A minibinder against the strand edge and helix of ribosomal protein eS24

An isoleucine on a helix, beside the open edge of a β-strand, marks this site on the small ribosomal subunit protein eS24 from a Thermoprotei archaeon. A minibinder of 93 residues was modelled against the site and changed one edit at a time. Every structure and outcome described here was computed, and none was measured in an experiment.

Target sequence: MERPYQVDIKEDRVNKLLGRREVKLIIRHEFRGTPSRRDVKEILSKIFDIPPENIYIRRIETIYGSCISEVHAHLYFDKERGEALEPEYIKERDRRGEEK

Starting binder sequence: GKGNMRMRLTLITEDGKIAEEREFDENGNLIVSRKYESDSKNFFLRIVIYDADGKIVSAYIEAVKKSELSLIDSVLDGMKEIFKEYVKKAKEQ

This is the structural model for those sequences.
Amino acid sequence: MERPYQVDIKEDRVNKLLGRREVKLIIRHEFRGTPSRRDVKEILSKIFDIPPENIYIRRIETIYGSCISEVHAHLYFDKERGEALEPEYIKERDRRGEEK
Amino acid sequence: GKGNMRMRLTLITEDGKIAEEREFDENGNLIVSRKYESDSKNFFLRIVIYDADGKIVSAYIEAVKKSELSLIDSVLDGMKEIFKEYVKKAKEQ
């Protein structure tokens, strides 16, 4: 994370049964393209003070022609819950994004 | 009977230690100011707005070098304007 990000939290719900925080947020990324999934994990890690491996990005949608992205993410209390509960396609997508 | 919103600035070293904290009340008054000795060259500037329940509603995150620390005040000024908007919205409800 080398550039400034302005973040607005739209929804923040603690789901105690699943051991996770469910957030919906807006990232403003002026003068930059859409943040990668790795970038978003790092941003959320710094904001919420949690390890990036506990974070799963469910959706990133950039409004066409803008520097505004909507993000839906799950922030797990521990990484084992995320590995157990998140769909495999989400975990695989995050692995590919992390490598790139 | 409600709690008050807060805005908190934290300058964090690359190894995770706090180098500086500032906290502001809803009127923009500085209510906490602490600075710690550090020989770090790299920091994260973190400015967070909390609602009356202590939940994060907005944040600014930027990696800054020691040579760039003079820019914090302009970033903080921008965040103070955003904070005023959130306080205004909260009072309209």
């Amino acid at each position: 994370m080398e550039r400034p990000y302005q973040v607005d939290i739209k929804e923040d719900r603690v789901n105690k049964l699943l051991g996770r925080r469910e957030v919906k947020l807006i990232i403003r990324h002026e003068f930059r393209g859409t943040p990668s999934r790795r970038d978003v994990k790092e941003i959320l890690s710094k904001i919420f003070d949690i390890p990036p491996e506990n974070i799963y990005i469910r959706r990133i949608e950039t409004i066409y022609g803008s520097c505004i992205s909507e993000v839906h993410a799950h922030l797990y209390f521990d990484k084992e819950r995320g590995e157990a509960l998140e769909p495999e396609y989400i975990k695989e997508r995050d692995r590919r994004g992390e490598e790139k | 009977g409600k709690g008050n919103m807060r805005m908190r600035l934290t300058l964090i070293t690359e190894d995770g230690k706090i180098a500086e904290e500032r906290e502001f009340d809803e009127n923009g008054n500085l209510i906490v100011s602490r600075k710690y000795e550090s020989d770090s060259k790299n920091f994260f500037l973190r400015i967070v707005i909390y609602d009356a329940d202590g939940k994060i509603v907005s944040a600014y995150i930027e990696a800054v070098k020691k040579s760039e620390l003079s820019l914090i005040d302009s970033v903080l000024d921008g965040m103070k304007e955003i904070f005023k908007e959130y306080v205004k919205k909260a009072k309209e409800q």

That isoleucine, target Ile47, lay against binder Ile56, Ala59 and Ile61. The binder's fifth strand ran along the target strand, with Val57, Ala59 and Ile61 making backbone hydrogen bonds to target Ile9, Val7 and Tyr5, respectively. Binder Tyr60 and Glu62 met target Pro4, while Phe44 and Arg46 reached the target helix from the binder's fourth strand. Each mutant was made from and compared with the reference, meaning the best design up to that point.

The A59V mutant ranked lower than the starting design, which remained the reference. Valine kept alanine's backbone hydrogen bonds to target Gln6 and Val7 and its contact with Ile47, but binder Ile61 lost touch with target Lys46. A branched side chain in the middle of the paired strand may have pushed the two surfaces apart.

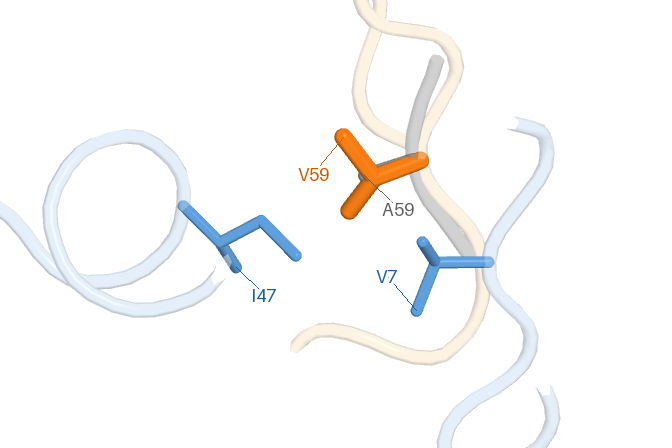
A59V beside target Val7 and Ile47, with the old side chain in gray, the new one in orange and target residues in blue. Here and below, any dashes link polar atoms that lie close in one sampled model; the discussion ignores those that don't recur across predictions.

The I31V edit left the ranking essentially unchanged and was not kept. Neither isoleucine nor the shorter valine made a lasting target contact from this position in the binder's third strand. Binder Phe44 parted from target Met1 at no apparent cost.

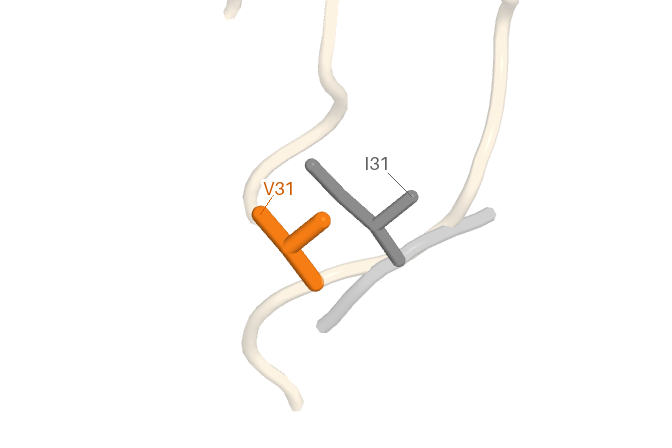
I31V, with no target residue near enough to be drawn.

E62M was predicted to stabilize the complex, and this mutant became the reference. Glutamate in the fifth strand had rested against target Pro4, whereas methionine reached both Pro4 and Met1. Binder Phe44 and Ile61 gave up their own contacts with target Met1. A flexible, uncharged side chain probably suited this nonpolar patch better than a carboxylate, which is costly to shield from water.

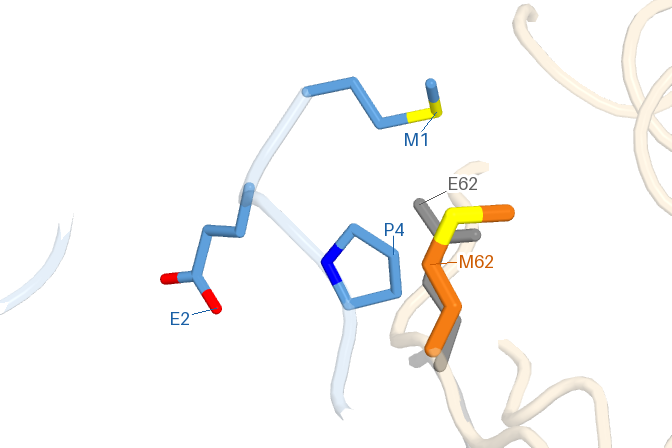
E62M with target Met1, Glu2 and Pro4.

With I61M the modelled interaction got weaker, so isoleucine stayed. Methionine preserved the strand's backbone bond to target Tyr5 and lay against Ile43, Lys46 and Ile47 of the target helix, but binder Arg46 lost its hydrogen bond to the backbone of target Ile47. The longer side chain may have reached across the helix at the price of shifting its neighbors.

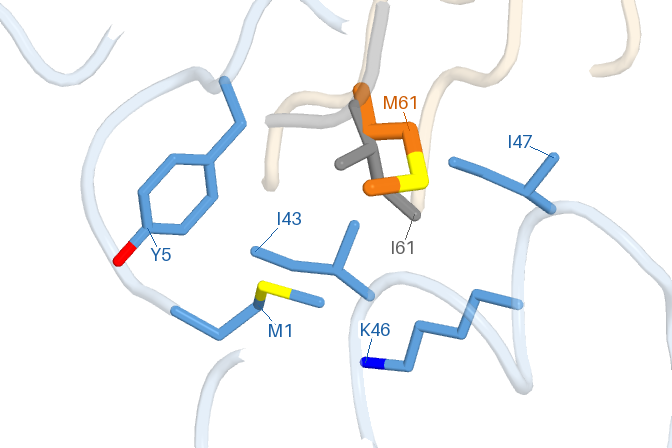
I61M among target Met1, Tyr5, Ile43, Lys46 and Ile47.

The A63F mutant scored about level with the reference and was set aside. Alanine, farther along the fifth strand, only grazed target Met1 and Glu2, and phenylalanine did no more. The tip of the target chain apparently offered no pocket for a ring.

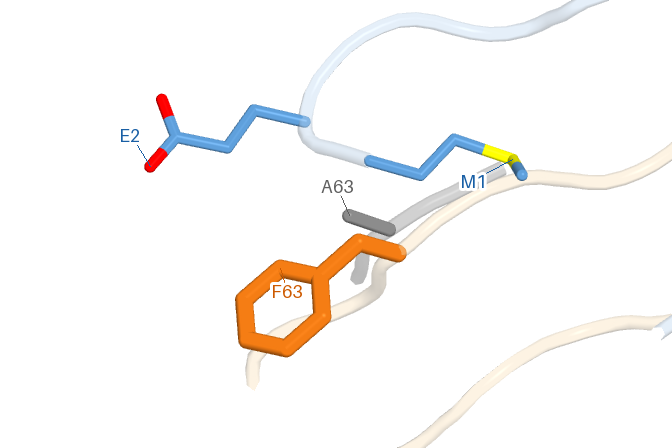
A63F near target Met1 and Glu2.

A59L was strongly disfavored by the calculation and was dropped. Alanine had sat against target Ile47 while its backbone bonded to Gln6 and Val7, but with leucine the binder could not be placed reliably on the target. There were thus no new contacts to interpret, though crowding between the paired strands and the helix was a plausible cause.

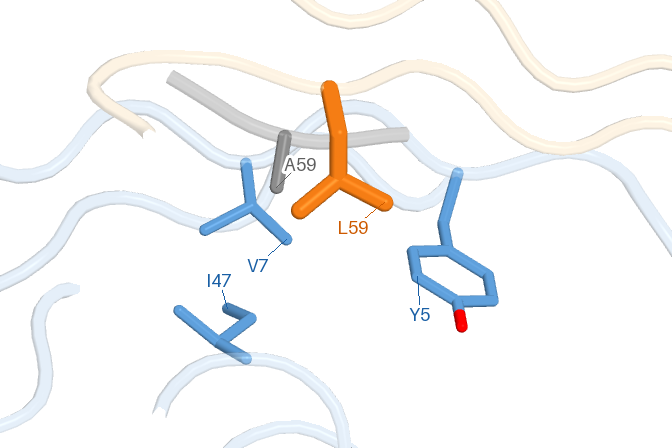
A59L with target Tyr5, Val7 and Ile47.

The R46K mutant ranked higher, giving a new reference that carried both E62M and R46K. Arginine in the binder's fourth strand had donated hydrogen bonds to the backbone of target Lys46 and Ile47. Lysine retained the bond to target Lys46 and exchanged the other for a salt bridge with target Asp49. Backbone carbonyls at the end of a helix and a nearby carboxylate make a natural site for a positive charge, and lysine's compact ammonium group seemed well placed to use both.

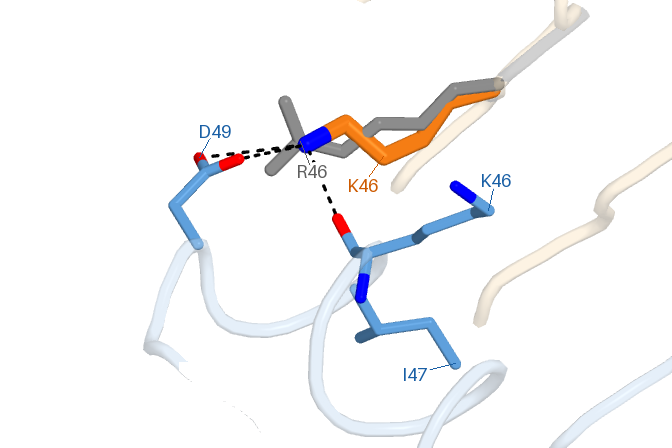
Binder edit R46K facing target Lys46, Ile47 and Asp49.

F44Y made little difference to the calculation and was not carried forward. Either ring at this fourth-strand position leaned on target Lys46, whose side chain offers a long hydrocarbon stem. The added hydroxyl found no steady partner, and a contact gained between binder Ile61 and target Lys46 brought no clear benefit.

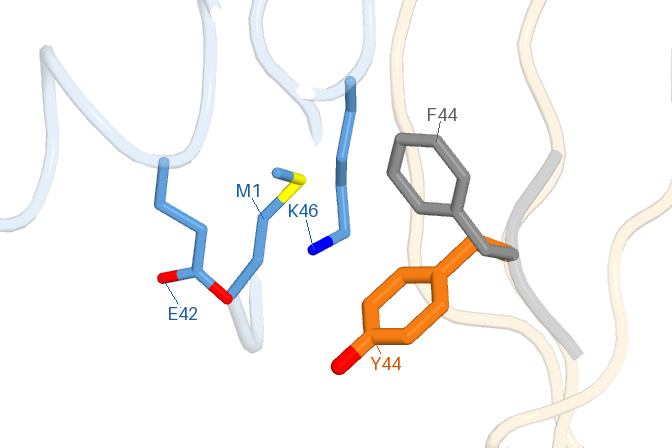
F44Y with target Met1, Glu42 and Lys46.

The K65R mutant ranked alongside the reference, which was retained. Lysine, late in the fifth strand, had only brushed target Glu2, and arginine made no persistent contact. Although their charges complemented the glutamate, neither formed a steady salt bridge.

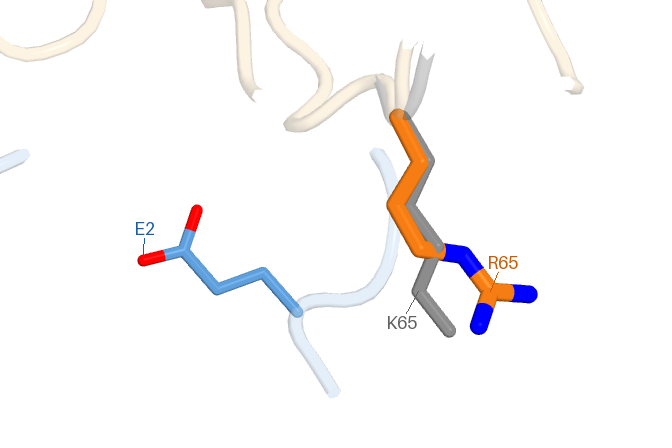
K65R near target Glu2.

K46Q scored far below the reference, and the binder kept its lysine. Glutamine still hydrogen-bonded to the backbone of target Lys46 and also lay against that residue, but the salt bridge to target Asp49 was gone. Taken with the arginine result, this suggested that a hydrogen bond alone was insufficient: the position favored a positive charge, especially one that engaged the aspartate.

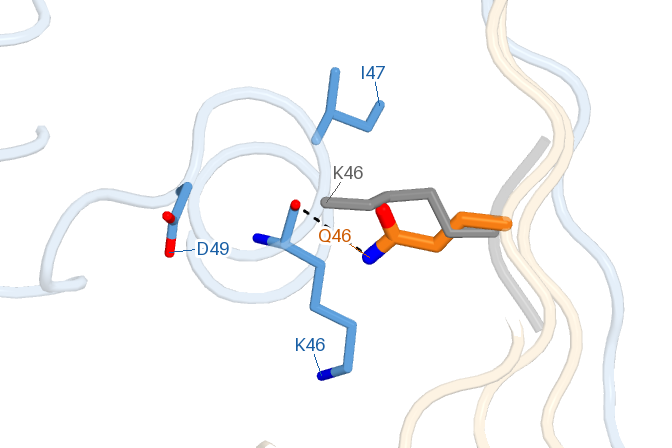
Binder edit K46Q facing target Lys46, Ile47 and Asp49.

A59L, tried on the reference that now included R46K, again ranked far lower and was discarded. In place of alanine's contacts with target Gln6, Val7 and Ile47, there was once more no dependable model of the complex. The salt bridge gained elsewhere evidently could not compensate for leucine here.

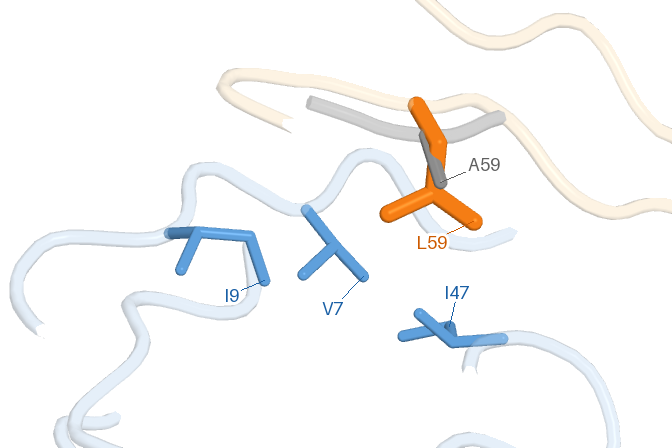
A59L with target Val7, Ile9 and Ile47.

The I82N edit was predicted to be roughly neutral and was not adopted. This residue of the binder's first helix made only glancing contact with target Gln6, whether as isoleucine or asparagine. The new amide could in principle have paired with the glutamine, but no steady hydrogen bond appeared.

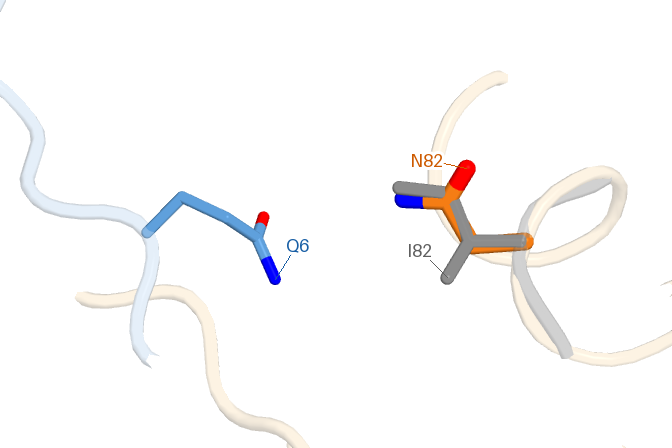
I82N near target Gln6.

With F44M the modelled interaction stayed about as strong, and phenylalanine remained. Methionine took over the ring's contact with target Lys46. Since phenylalanine, tyrosine and methionine all served similarly, the position seemed to supply nonpolar surface without needing to be aromatic.

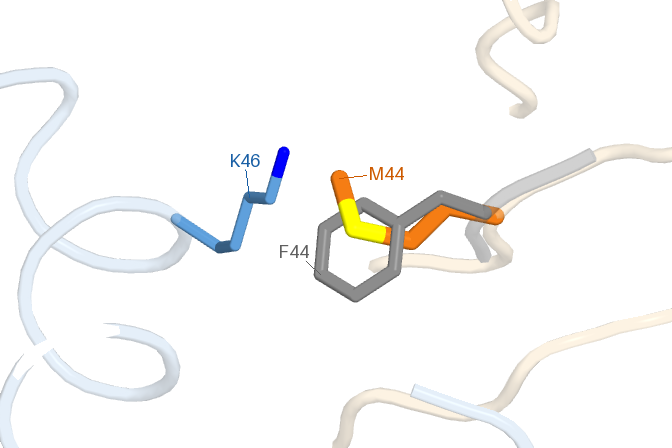
F44M beside target Lys46.

The calculation neither favored nor disfavored E68K, so the reference stood. Glutamate in the binder's first helix had skimmed target Glu2, and lysine made no lasting contact, while binder Phe44 regained contact with target Met1. Reversing the charge might have relieved a repulsion, but the two glutamates were probably too loosely associated for that to matter.

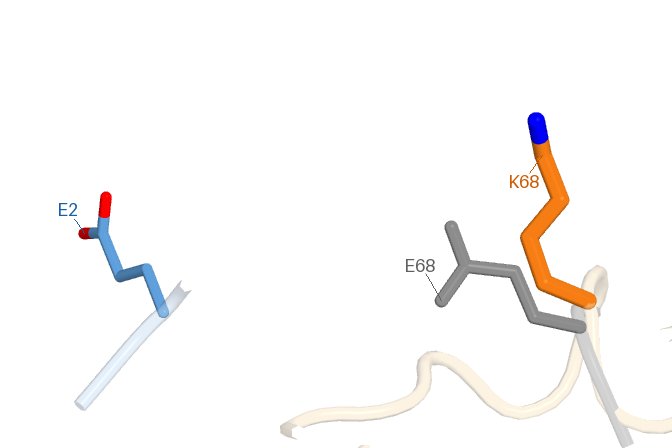
E68K near target Glu2.

M79Q was predicted to destabilize the complex severely and was rejected. Methionine in the binder's first helix had made only marginal contact with target Gln6, and glutamine had no steady target partner. The losses appeared in the fifth strand: binder Ser58 lost its hydrogen bonds to target Gln6 and the Val7 backbone, and the backbone of binder Ala59 lost its bond to Gln6. Binder Ile61 gained contact with target Lys46, which did not make up the difference. The methionine may have supported the binding strand through nonpolar packing that an amide could not reproduce.

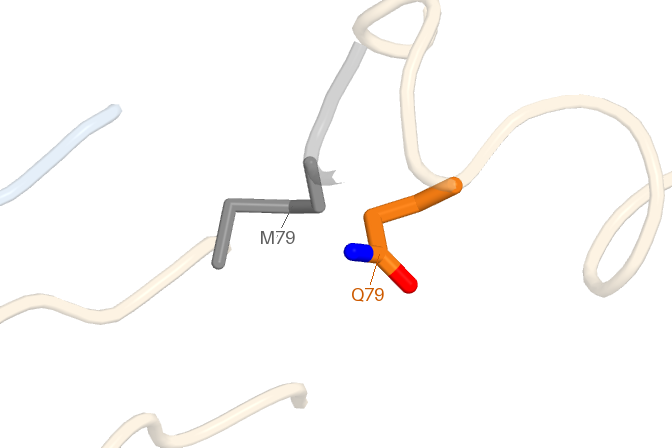
M79Q, with the old binder laid onto the new pose and no target residue near enough to be drawn.

The A59M mutant scored far below the reference, and alanine was kept. Whereas alanine had paired with target Val7 and nestled against Ile47, methionine yielded no trustworthy arrangement of the two proteins. Because methionine is unbranched and flexible, size was the likeliest common problem: valine was plainly disfavored, and the longer leucine and methionine much more so.

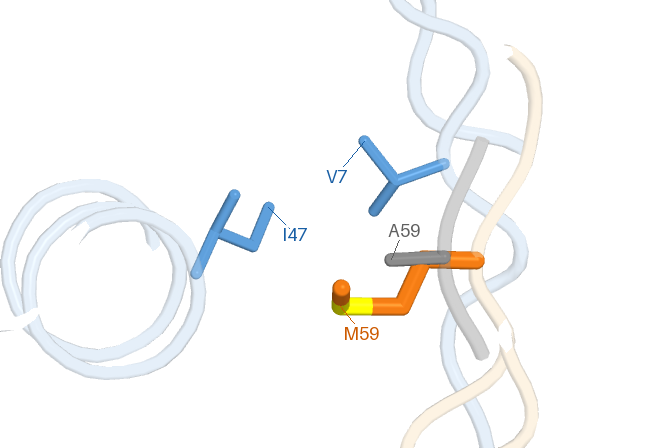
A59M with target Val7 and Ile47.

With Y60L the modelled interaction got stronger, and the edit joined E62M and R46K in the reference. Leucine in the fifth strand covered target Pro4 as tyrosine had, and neighboring binder Ile61 gained contact with target Lys46. The smaller side chain may have let the strand settle more comfortably. However, the same Ile61 contact had appeared in mutants that ranked no higher, so the contacts did not fully explain the gain.

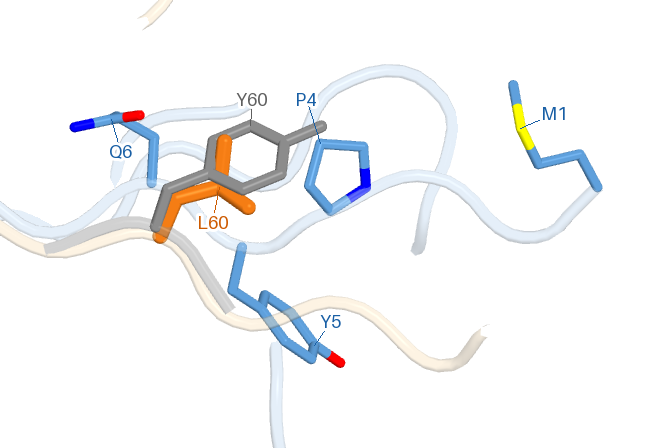
Y60L with target Met1, Pro4, Tyr5 and Gln6.

G78R ranked about the same as the reference and was left out. Neither glycine nor arginine at this position in the binder's first helix held a contact with the target, which suggested room for a long side chain but no partner for it.

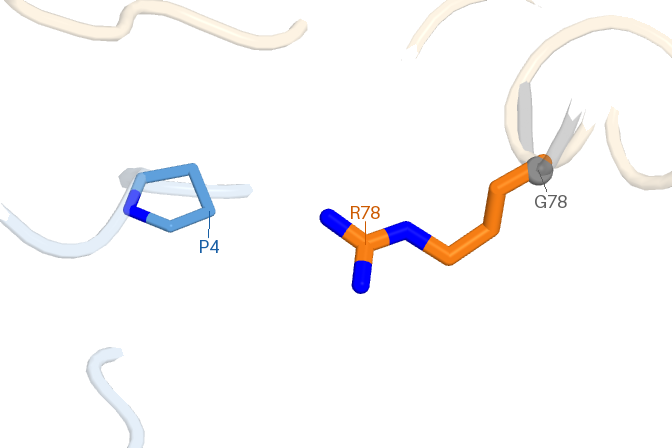
G78R near target Pro4.

The best design overall combined E62M, R46K and Y60L. It ranked far above the starting binder, and its interface was predicted with confidence.

Final binder sequence: GKGNMRMRLTLITEDGKIAEEREFDENGNLIVSRKYESDSKNFFLKIVIYDADGKIVSALIMAVKKSELSLIDSVLDGMKEIFKEYVKKAKEQ

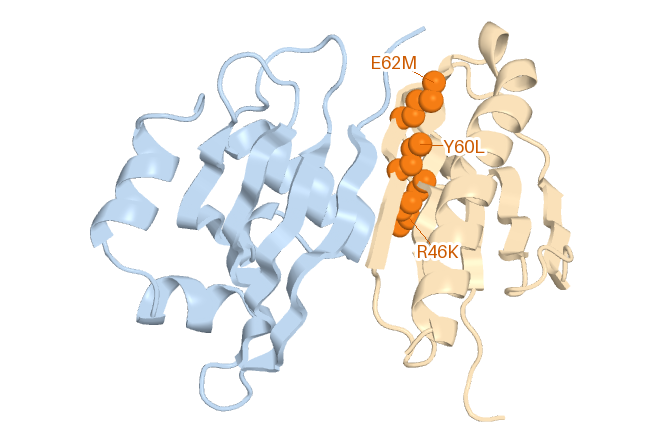
The whole final complex, with the target in pale blue, the binder in pale orange and the side chains that differ from the start as orange spheres.

For this target, the predictions favored a binder strand that paired through positions 57, 59 and 61 with target Ile9, Val7 and Tyr5. Facing target Ile47, they preferred a small alanine at binder position 59, and isoleucine over methionine at 61. Toward target Pro4 and Met1, they preferred nonpolar, nonaromatic side chains, leucine at binder position 60 and methionine at 62. At the end of the target helix they favored a binder lysine at 46 that reached both the backbone and Asp49, while position 44 accepted phenylalanine, tyrosine or methionine.

Other contacts in the final model were never probed by editing the residues that made them. Binder Ile56 lay against target Ile47 and Phe48, and binder Leu71 against target Met1. Binder Ser58 hydrogen-bonded to target Gln6, Val7 and Asp8, binder Tyr86 to Asp8, and binder Lys55 to the backbone of target Asp12.

The predictions argued most strongly against a long side chain at binder position 59, loss of the charge at 46, and a polar glutamine in place of Met79, even though that methionine scarcely met the target. The edits tried at the margins, at binder positions 31, 63, 65, 68, 78 and 82, brought no clear predicted gain.